# Antibody variants against a polymerase beta nucleotidyltransferase domain-containing protein

The target was a polymerase beta nucleotidyltransferase domain-containing protein from Aquificales.

Target sequence: MRLYDFEKKALKRIFEDFDGEIYIFGSRLKNDKKGGDIDIILKPKKKLFLKDILKIQAKYFLLTDTNIDIIQYDENNPFIKEVMKNAKKLDLSSL

Starting Fv, numbered sequentially along each chain: VH: EVQLVESGGGLVQPGGSLRLSCAASGFTVSKYVMSWVRQAPGKGLEWVASIFLKQRMEDYADSVKGRFTISADTSKNTAYLQMNSLRAEDTAVYYCARLQSRPLGFDLWGQGTLVTVSS VL: DIQMTQSPSSLSASVGDRVTITCRASQDIDLFLAWYQQKPGKAPKLLIYSASTLQSGVPSRFSGSGSGTDFTLTISSLQPEDFATYYCQQLGGDFFTFGQGTKVEIK

Here is the predicted structure of the unmutated complex.
Amino acid sequence: MRLYDFEKKALKRIFEDFDGEIYIFGSRLKNDKKGGDIDIILKPKKKLFLKDILKIQAKYFLLTDTNIDIIQYDENNPFIKEVMKNAKKLDLSSL
Amino acid sequence: EVQLVESGGGLVQPGGSLRLSCAASGFTVSKYVMSWVRQAPGKGLEWVASIFLKQRMEDYADSVKGRFTISADTSKNTAYLQMNSLRAEDTAVYYCARLQSRPLGFDLWGQGTLVTVSS
Amino acid sequence: DIQMTQSPSSLSASVGDRVTITCRASQDIDLFLAWYQQKPGKAPKLLIYSASTLQSGVPSRFSGSGSGTDFTLTISSLQPEDFATYYCQQLGGDFFTFGQGTKVEIK
């Protein structure tokens, strides 16, 4: 999992009050991949609204001047089911 | 060349229905939050609804919740607003707008389409 | 529900004047505020996002400041093409609420 220090700091900040599971997927799971947006799936204890997702993404952008792509887990979404096969749970305390 | 074009506005009686279309060109609607914003004659701007198709999420203003449905069709690169149980206070120019990457502002607007709800 | 209050609701100014418009949010919206310009019969145009960031193609005489609940749009030297209605919008809470607008008229 490739994350720079400024990205780790921003992830801790934007999710500090989040209650649920956080998963990373996509190119950041590959050690030999370069760049790319951070791709996140959230599995919250209480379902989030569109505004909540957009605010988290905007806060990340304000902190880092880079983008984060956040999707809420949906068991009926075929794309999410496919990417969850290789997604890694993110532990904020270990960043 | 990035553009939004609304259509489907017109005159409709109270209690009637109307469907607005917002055809996009130069970008993919599923990658952005697409929104409808309306403006009653001589009045200010009012956000109506937003959809983020990639996430299968939408939200509505309280004034339209239960009566309006926002949707999008990726094969046609078009967003829609289905308006049911129309009221006189729904009379407005309806703009389609794109929220720029993240919720930082609506950077692209269509020309608007007039909806008039009158007996 | 976040209410956005603009002040003043209208103003008259001459070309070359410095114009200041304020916007107050009923709740803390951090930096999630945008400013728009709208001319009669036209769609709104984004001027400023994230409270102070100038949108591409917008003249540098426009500037924004503020955070939390109090925000300001400034036009440093008003030009003939700047006579329009200006709206603030919050994007930090529910409903993406707009202010009621400020009409800038020629004196």

All structures and changes in binding were predicted by computation, and none was confirmed by measurement.

## VL Phe32Asp and Gly92Leu

VL Phe32, in CDR-L1, lay against the helical target residues Lys55, Ala58, Lys59 and Leu62. The backbone of VL Gly92, in CDR-L3, hydrogen-bonded to target Lys55. In the Phe32Asp/Gly92Leu mutant, predicted binding was greatly diminished, and the starting design remained the parent. The complex could not be modelled reliably. A carboxylate would cover this largely nonpolar patch poorly, and leucine might crowd the backbone contact, but neither swap was tested alone.

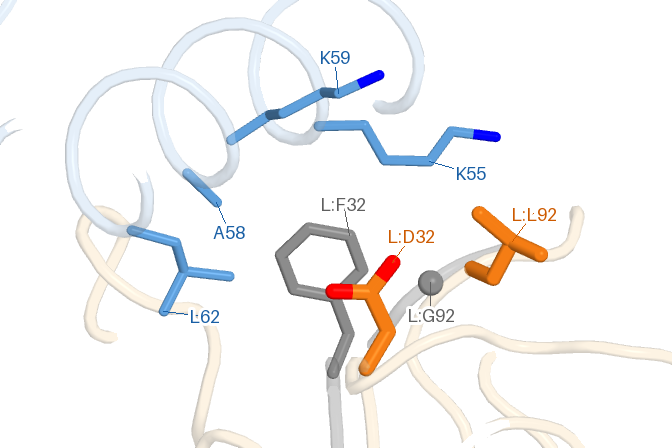
VL Phe32Asp and Gly92Leu, with old side chains gray, new ones orange, and target Lys55, Ala58, Lys59 and Leu62 blue. In every panel, a dashed line is a polar contact in that particular model; the text follows the consensus of the predictions, so the two can differ.

## VH Pro103Phe and VL Leu31Tyr

VH Pro103, in CDR-H3, had no stable target contact, and VL Leu31 only grazed target Leu62. Predicted binding was essentially unaffected by Pro103Phe with Leu31Tyr, so the parent stood. VH Phe103 brushed target Ala58 and VL Tyr31 packed against Leu62, while VL Phe32 lost target Ala58 and Lys59. The added rings seemed to redistribute packing without improving it.

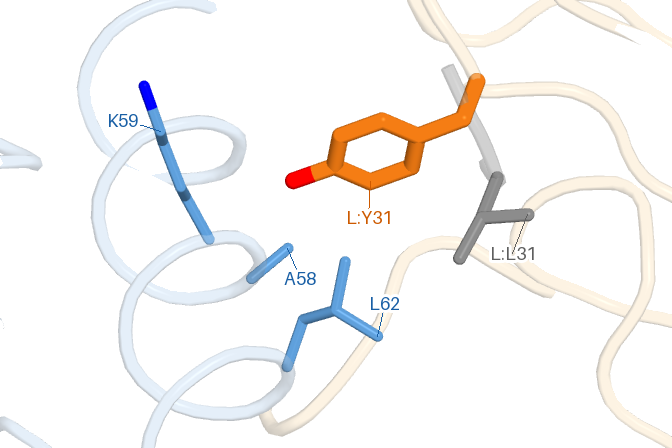
VL Leu31Tyr with target Ala58, Lys59 and Leu62.

## VH Leu104Asn, VL Ser50Gly and VL Asp94Glu

VH Leu104 rested on target Ala58, while VL Ser50 and Asp94 lightly touched target Leu62 and Lys51, respectively. The prediction for the three swaps was worse binding, and they were dropped. VL Glu94 and Phe96 gained packing on target Lys51 and Leu54, and VL Gly50 still skimmed Leu62, but VH Asn104 hardly reached Ala58. Placing a polar amide over that methyl group was a plausible cost.

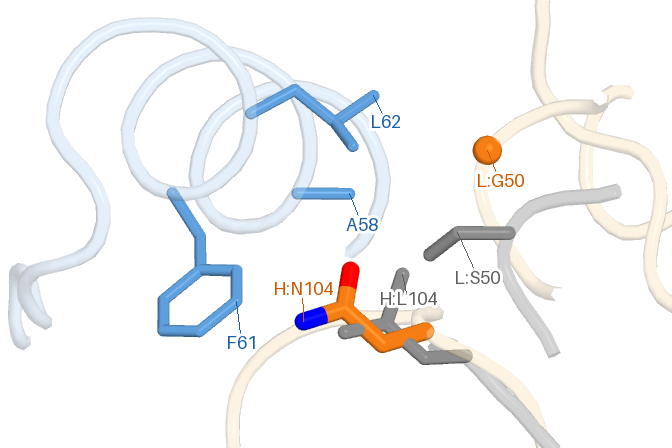
VH Leu104Asn and VL Ser50Gly with target Ala58, Phe61 and Leu62.

## VH Arg102Lys

VH Arg102, in CDR-H3, packed against target Phe61 and Asn67, hydrogen-bonded to the Ile68 backbone and formed a salt bridge with Asp69. Arg102Lys kept predicted binding steady and was not adopted. Lysine reproduced these interactions, and VH Leu99 settled against target Leu54. The guanidinium group itself appeared dispensable.

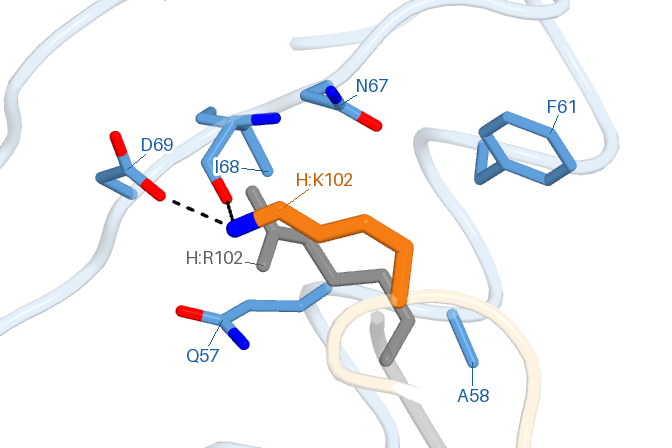
VH Arg102Lys with target Phe61, Asn67, Ile68 and Asp69.

## VH Leu99Phe, VH Leu104Ile and VL Gly92Arg

VH Leu99 grazed target Leu54, VH Leu104 covered target Ala58, and VL Gly92 bonded through its backbone to target Lys55. With Leu99Phe, Leu104Ile and Gly92Arg, the variant was a weaker predicted binder than the parent and was discarded. VH Phe99 packed on Leu54, the other swapped positions kept their contacts, and VH Asp59 gained hydrogen bonds to the target backbone at Leu50 and Lys51. Only the packing of VL Phe32 on Lys55 was lost, so the contacts did not readily explain the decline.

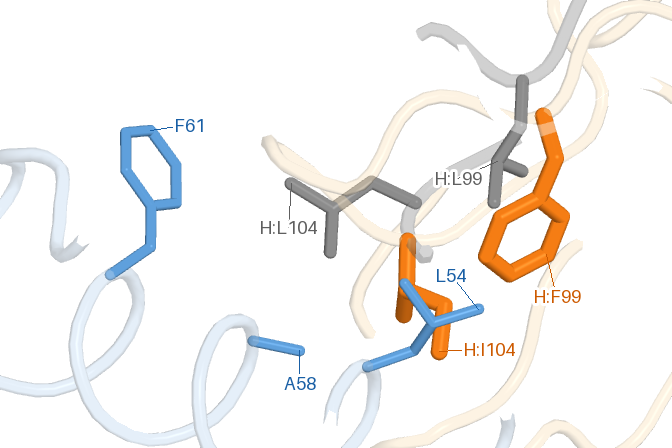
VH Leu104Ile and Leu99Phe with target Leu54, Ala58 and Phe61.

## VH Val33Pro and VL Leu31Asp

VH Val33, in CDR-H1, packed against target Leu54, and VL Leu31 sat at the edge of target Leu62. When Val33Pro and Leu31Asp were applied, binding was predicted to weaken, and the parent was kept. VH Pro33 only brushed Leu54, and VL Asp31 made no lasting contact. Packing on target Ile53, Ala58 and Ile71 was lost elsewhere. This loss of nonpolar cover probably outweighed the gains, which included a salt bridge from VH Lys54 to target Asp69.

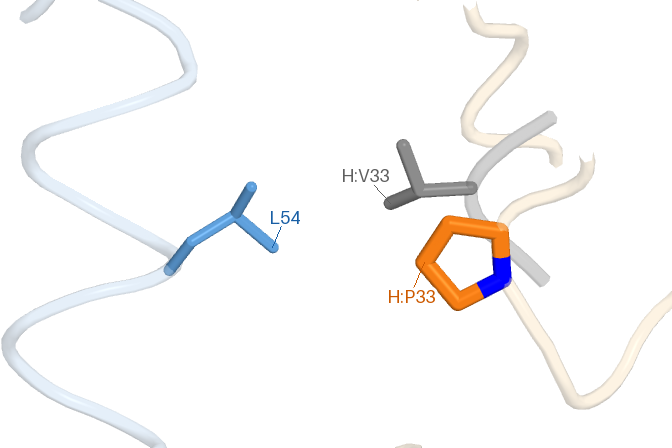
VH Val33Pro with target Leu54.

## VH Arg56Asn and VL Leu31Tyr

VH Arg56, in CDR-H2, leaned on Asn77 in a target loop, and VL Leu31 had marginal contact with target Leu62. In the Arg56Asn/Leu31Tyr mutant, predicted binding was preserved, and the parent did not change. Neither new residue held a contact, and VL Phe32 lost target Lys59. The interactions given up were probably peripheral.

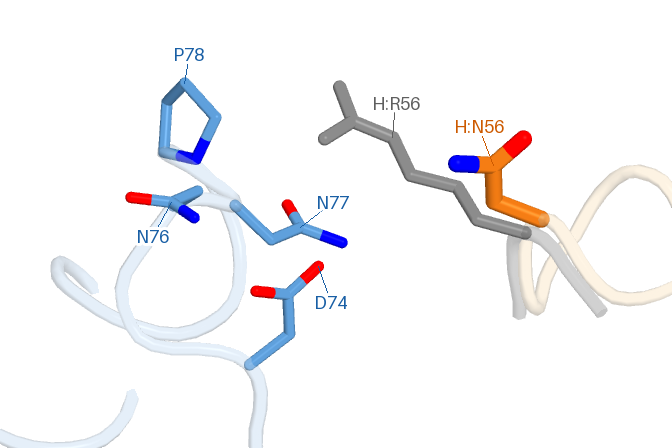
VH Arg56Asn with target Asp74, Asn76, Asn77 and Pro78.

## VH Phe52His

VH Phe52, in CDR-H2, packed against Leu50 on the target helix. Phe52His left predicted binding about the same and was not retained. The smaller, more polar ring only grazed Leu50, which suggested that the phenylalanine contact had contributed little.

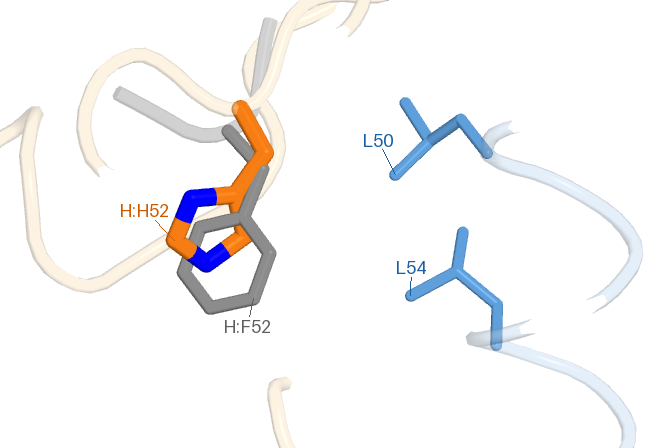
VH Phe52His with target Leu50 and Leu54.

## VH Arg56Tyr, VH Leu99Thr and VL Phe32Tyr

VH Arg56 touched target Asn77, VH Leu99 skimmed target Leu54, and VL Phe32 spanned target Lys55, Ala58, Lys59 and Leu62. Together, Arg56Tyr, Leu99Thr and Phe32Tyr were predicted to bind worse and were set aside. VH Tyr56 reached target Ile80, and other CDR-H2 residues gained polar contacts. However, VH Thr99 lost contact, VH Arg102 left target Asn67, and VL Tyr32 merely brushed Lys55 and Ala58. Poorer coverage of the helix was a likely cause, though no single swap could be blamed.

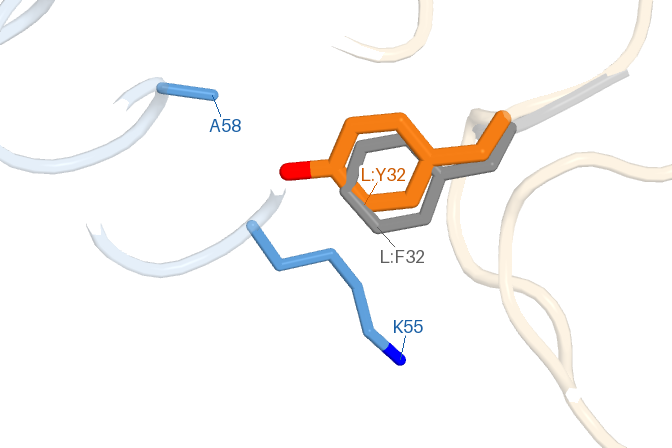
VL Phe32Tyr with target Lys55 and Ala58, with the parent overlaid on the variant's pose.

## VH Gln55Asn and Arg102Ser

VH Gln55, in CDR-H2, hydrogen-bonded to the target strand backbone at Ile70 and Gln72 and packed on Ile71. VH Arg102 extended past target Phe61 to Asn67, Ile68 and Asp69. Gln55Asn with Arg102Ser raised predicted binding, and this variant became the parent.

VH Asn55 kept the strand contacts with a shorter side chain, and VH Met57 gained packing on target Gln72. VH Ser102 gave up the salt bridge, stayed against Phe61 and hydrogen-bonded to the backbone of target Gln57. Shorter side chains may have allowed a closer fit with less flexibility to lose, although the credit could not be divided.

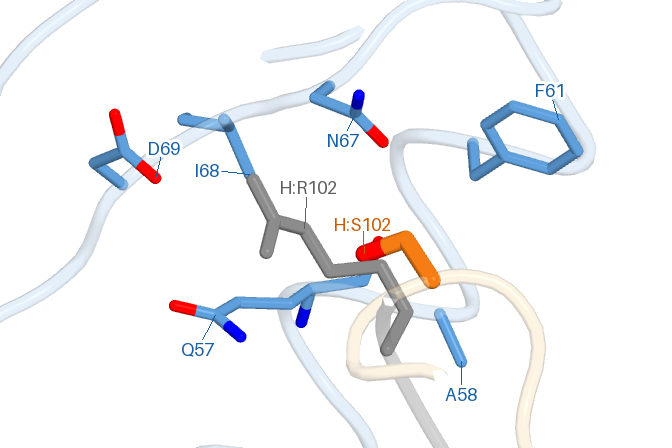
VH Arg102Ser with target Gln57, Phe61, Asn67, Ile68 and Asp69.

## VH Ser102Asn, VL Phe32Glu and VL Gly93Thr

In the new parent, VH Ser102 contacted target Gln57 and Phe61, VL Phe32 covered target Lys55 and Ala58, and VL Gly93 grazed target Lys51. The variant with Ser102Asn, Phe32Glu and Gly93Thr was a weaker predicted binder and was not pursued.

The pose shifted. VH Asn102 moved to target Ala58, VL Thr93 met target Phe49, and VL Glu32 packed on Lys51 and formed a salt bridge with Lys55. Meanwhile, VH Asn55 lost its hold on target Ile71 and Gln72. The new charge pair apparently did not make up for the disturbed fit.

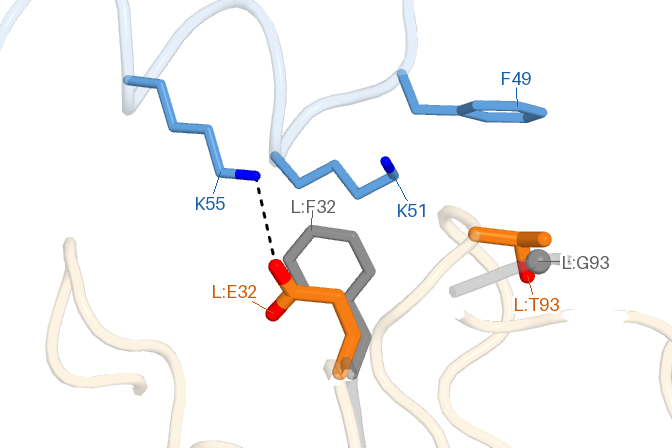
VL Phe32Glu and Gly93Thr with target Phe49, Lys51 and Lys55, with the parent overlaid on the variant's pose.

## VH Ser102Lys, Pro103His and Leu104Arg

VH Ser102 touched target Gln57 and Phe61, VH Pro103 lay on Phe61, and VH Leu104 lay on target Ala58. With all three swaps applied, binding was predicted to weaken sharply, so the parent stood.

VH His103 kept Phe61, but VH Lys102 moved onto target Leu54, Lys55 and Ala58, and VH Arg104 found no steady partner. VH Val33 lost Leu54, and VL Gly92 lost its bond to Lys55. Salt bridges formed elsewhere, to target Asp74 and Lys55, but a more cationic loop probably suited this hydrophobic, lysine-lined helix poorly.

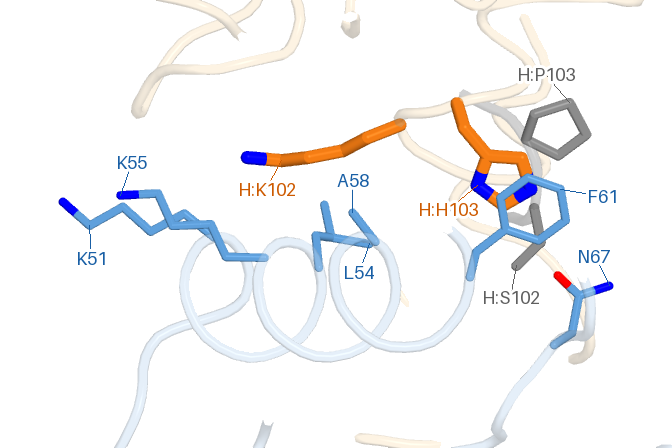
VH Ser102Lys and Pro103His with target Leu54, Lys55, Ala58 and Phe61, with the parent overlaid on the variant's pose.

## VH Phe52Trp

VH Phe52 still packed only against target Leu50. In the Phe52Trp mutant, predicted binding was enhanced, and it became the parent. The indole covered target Leu50, Ile53, Leu54 and Gln57. VH Arg56 also gained a salt bridge with target Asp74, and VL Leu31 packed on target Leu62. Because this swap was made alone, the gain could be assigned to it. Tryptophan probably filled a stretch of the helix face that neither phenylalanine nor histidine could span.

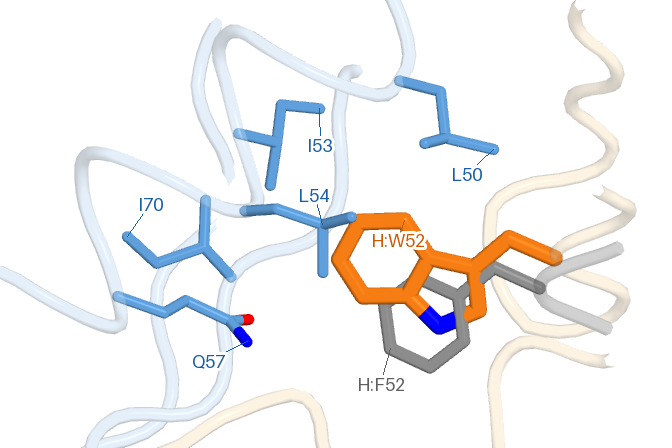
VH Phe52Trp with target Leu50, Ile53, Leu54 and Gln57.

## VH Ser102Lys and VL Gly93Pro

In this parent, VH Ser102 packed on target Phe61, and VL Gly93 lightly touched target Lys51. Predicted binding was unaffected by Ser102Lys with Gly93Pro, and neither was kept. VH Lys102 stayed on Phe61, while VL Pro93 skimmed target Lys51 and Lys55. Packing was gained and lost around the helix, and VL Gly92 lost its bond to Lys55. Lysine at VH 102 was thus tolerated here, and was probably not the sole cause of the earlier sharp decline.

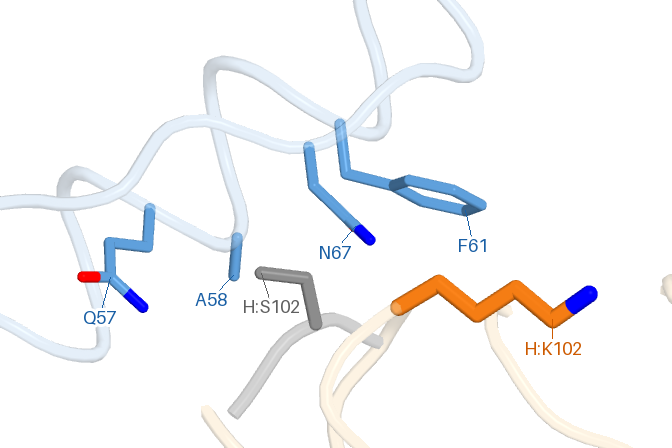
VH Ser102Lys with target Gln57, Ala58, Phe61 and Asn67.

## VH Leu99Ile

VH Leu99, at the base of CDR-H3, made only slight contact with target Leu54. The prediction for Leu99Ile was no appreciable difference, and leucine stayed. VH Ile99 packed against Leu54, and VH Val33 reached target Leu50. These additions may have mattered little because VH Trp52 already covered both residues.

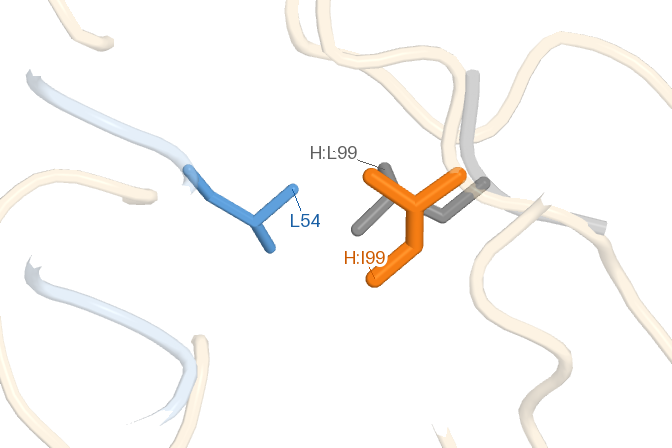
VH Leu99Ile with target Leu54.

## VH Leu99Val, VL Tyr49Phe and VL Ser50Lys

VH Leu99 grazed target Leu54, the framework residue VL Tyr49 had no stable contact, and VL Ser50, in CDR-L2, brushed target Leu62. Together, Leu99Val, Tyr49Phe and Ser50Lys raised predicted binding and were carried forward.

VL Phe49 packed against target Phe61. VL Lys50 lay along Phe61 and Leu62 and formed a salt bridge with target Asp65. VH Val99 made no steady contact, VH Leu104 left Leu54, and VH Pro103 moved from Phe61 onto target Leu54, Gln57 and Ala58. The new VL contacts were the likeliest source of the gain, since lysine offers a nonpolar stem as well as a charged tip, but no swap was isolated.

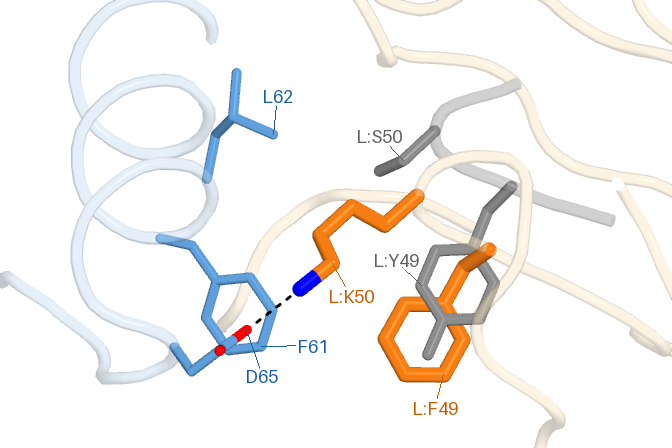
VL Ser50Lys and Tyr49Phe with target Phe61, Leu62 and Asp65.

## The resulting design

The best design carried VH Phe52Trp, Gln55Asn, Leu99Val and Arg102Ser, with VL Tyr49Phe and Ser50Lys. It was predicted to bind far better than the starting Fv, and its interface was modelled with confidence.

Final sequence: VH: EVQLVESGGGLVQPGGSLRLSCAASGFTVSKYVMSWVRQAPGKGLEWVASIWLKNRMEDYADSVKGRFTISADTSKNTAYLQMNSLRAEDTAVYYCARVQSSPLGFDLWGQGTLVTVSS VL: DIQMTQSPSSLSASVGDRVTITCRASQDIDLFLAWYQQKPGKAPKLLIFKASTLQSGVPSRFSGSGSGTDFTLTISSLQPEDFATYYCQQLGGDFFTFGQGTKVEIK

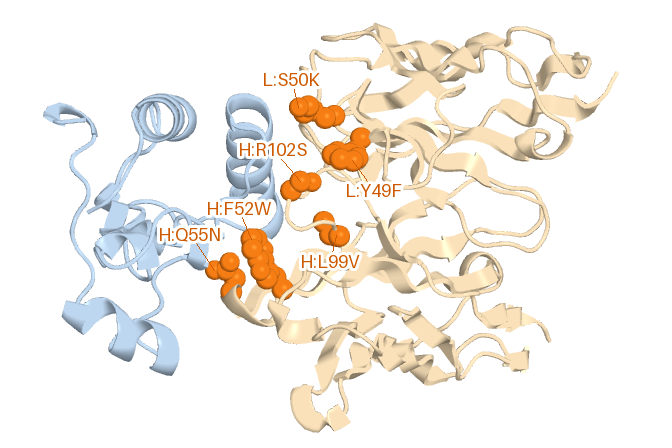
The final complex, with the target pale blue, the binder pale orange and side chains that differ from the start as orange spheres.

## What the predictions favored

The predictions favored broad nonpolar coverage of the target helix from Leu50 to Leu62. At the Leu50 end, this meant a large aromatic at VH 52, supported by VH Met57. VH Pro103 and Leu104 and VL Phe95 and Phe96 covered the middle, while VL Phe32 and Phe49 covered the far end around target Phe61 and Leu62.

Polar contacts bordered this core. A short amide at VH 55 bonded to the target backbone at Ile70 and Gln72, and the VL Gly92 backbone bonded to target Lys55. Lysines at VH 54 and VL 50 paired with target Asp69 and Asp65. Serine sufficed at VH 102, and VH 99 needed no direct contact.

Every variant that replaced VL Phe32, VL Gly92 or VH Leu104 had weaker predicted binding, although each carried other swaps as well. The predictions argued most against trading hydrophobic cover of the helix for polar or charged side chains, even when new salt bridges appeared.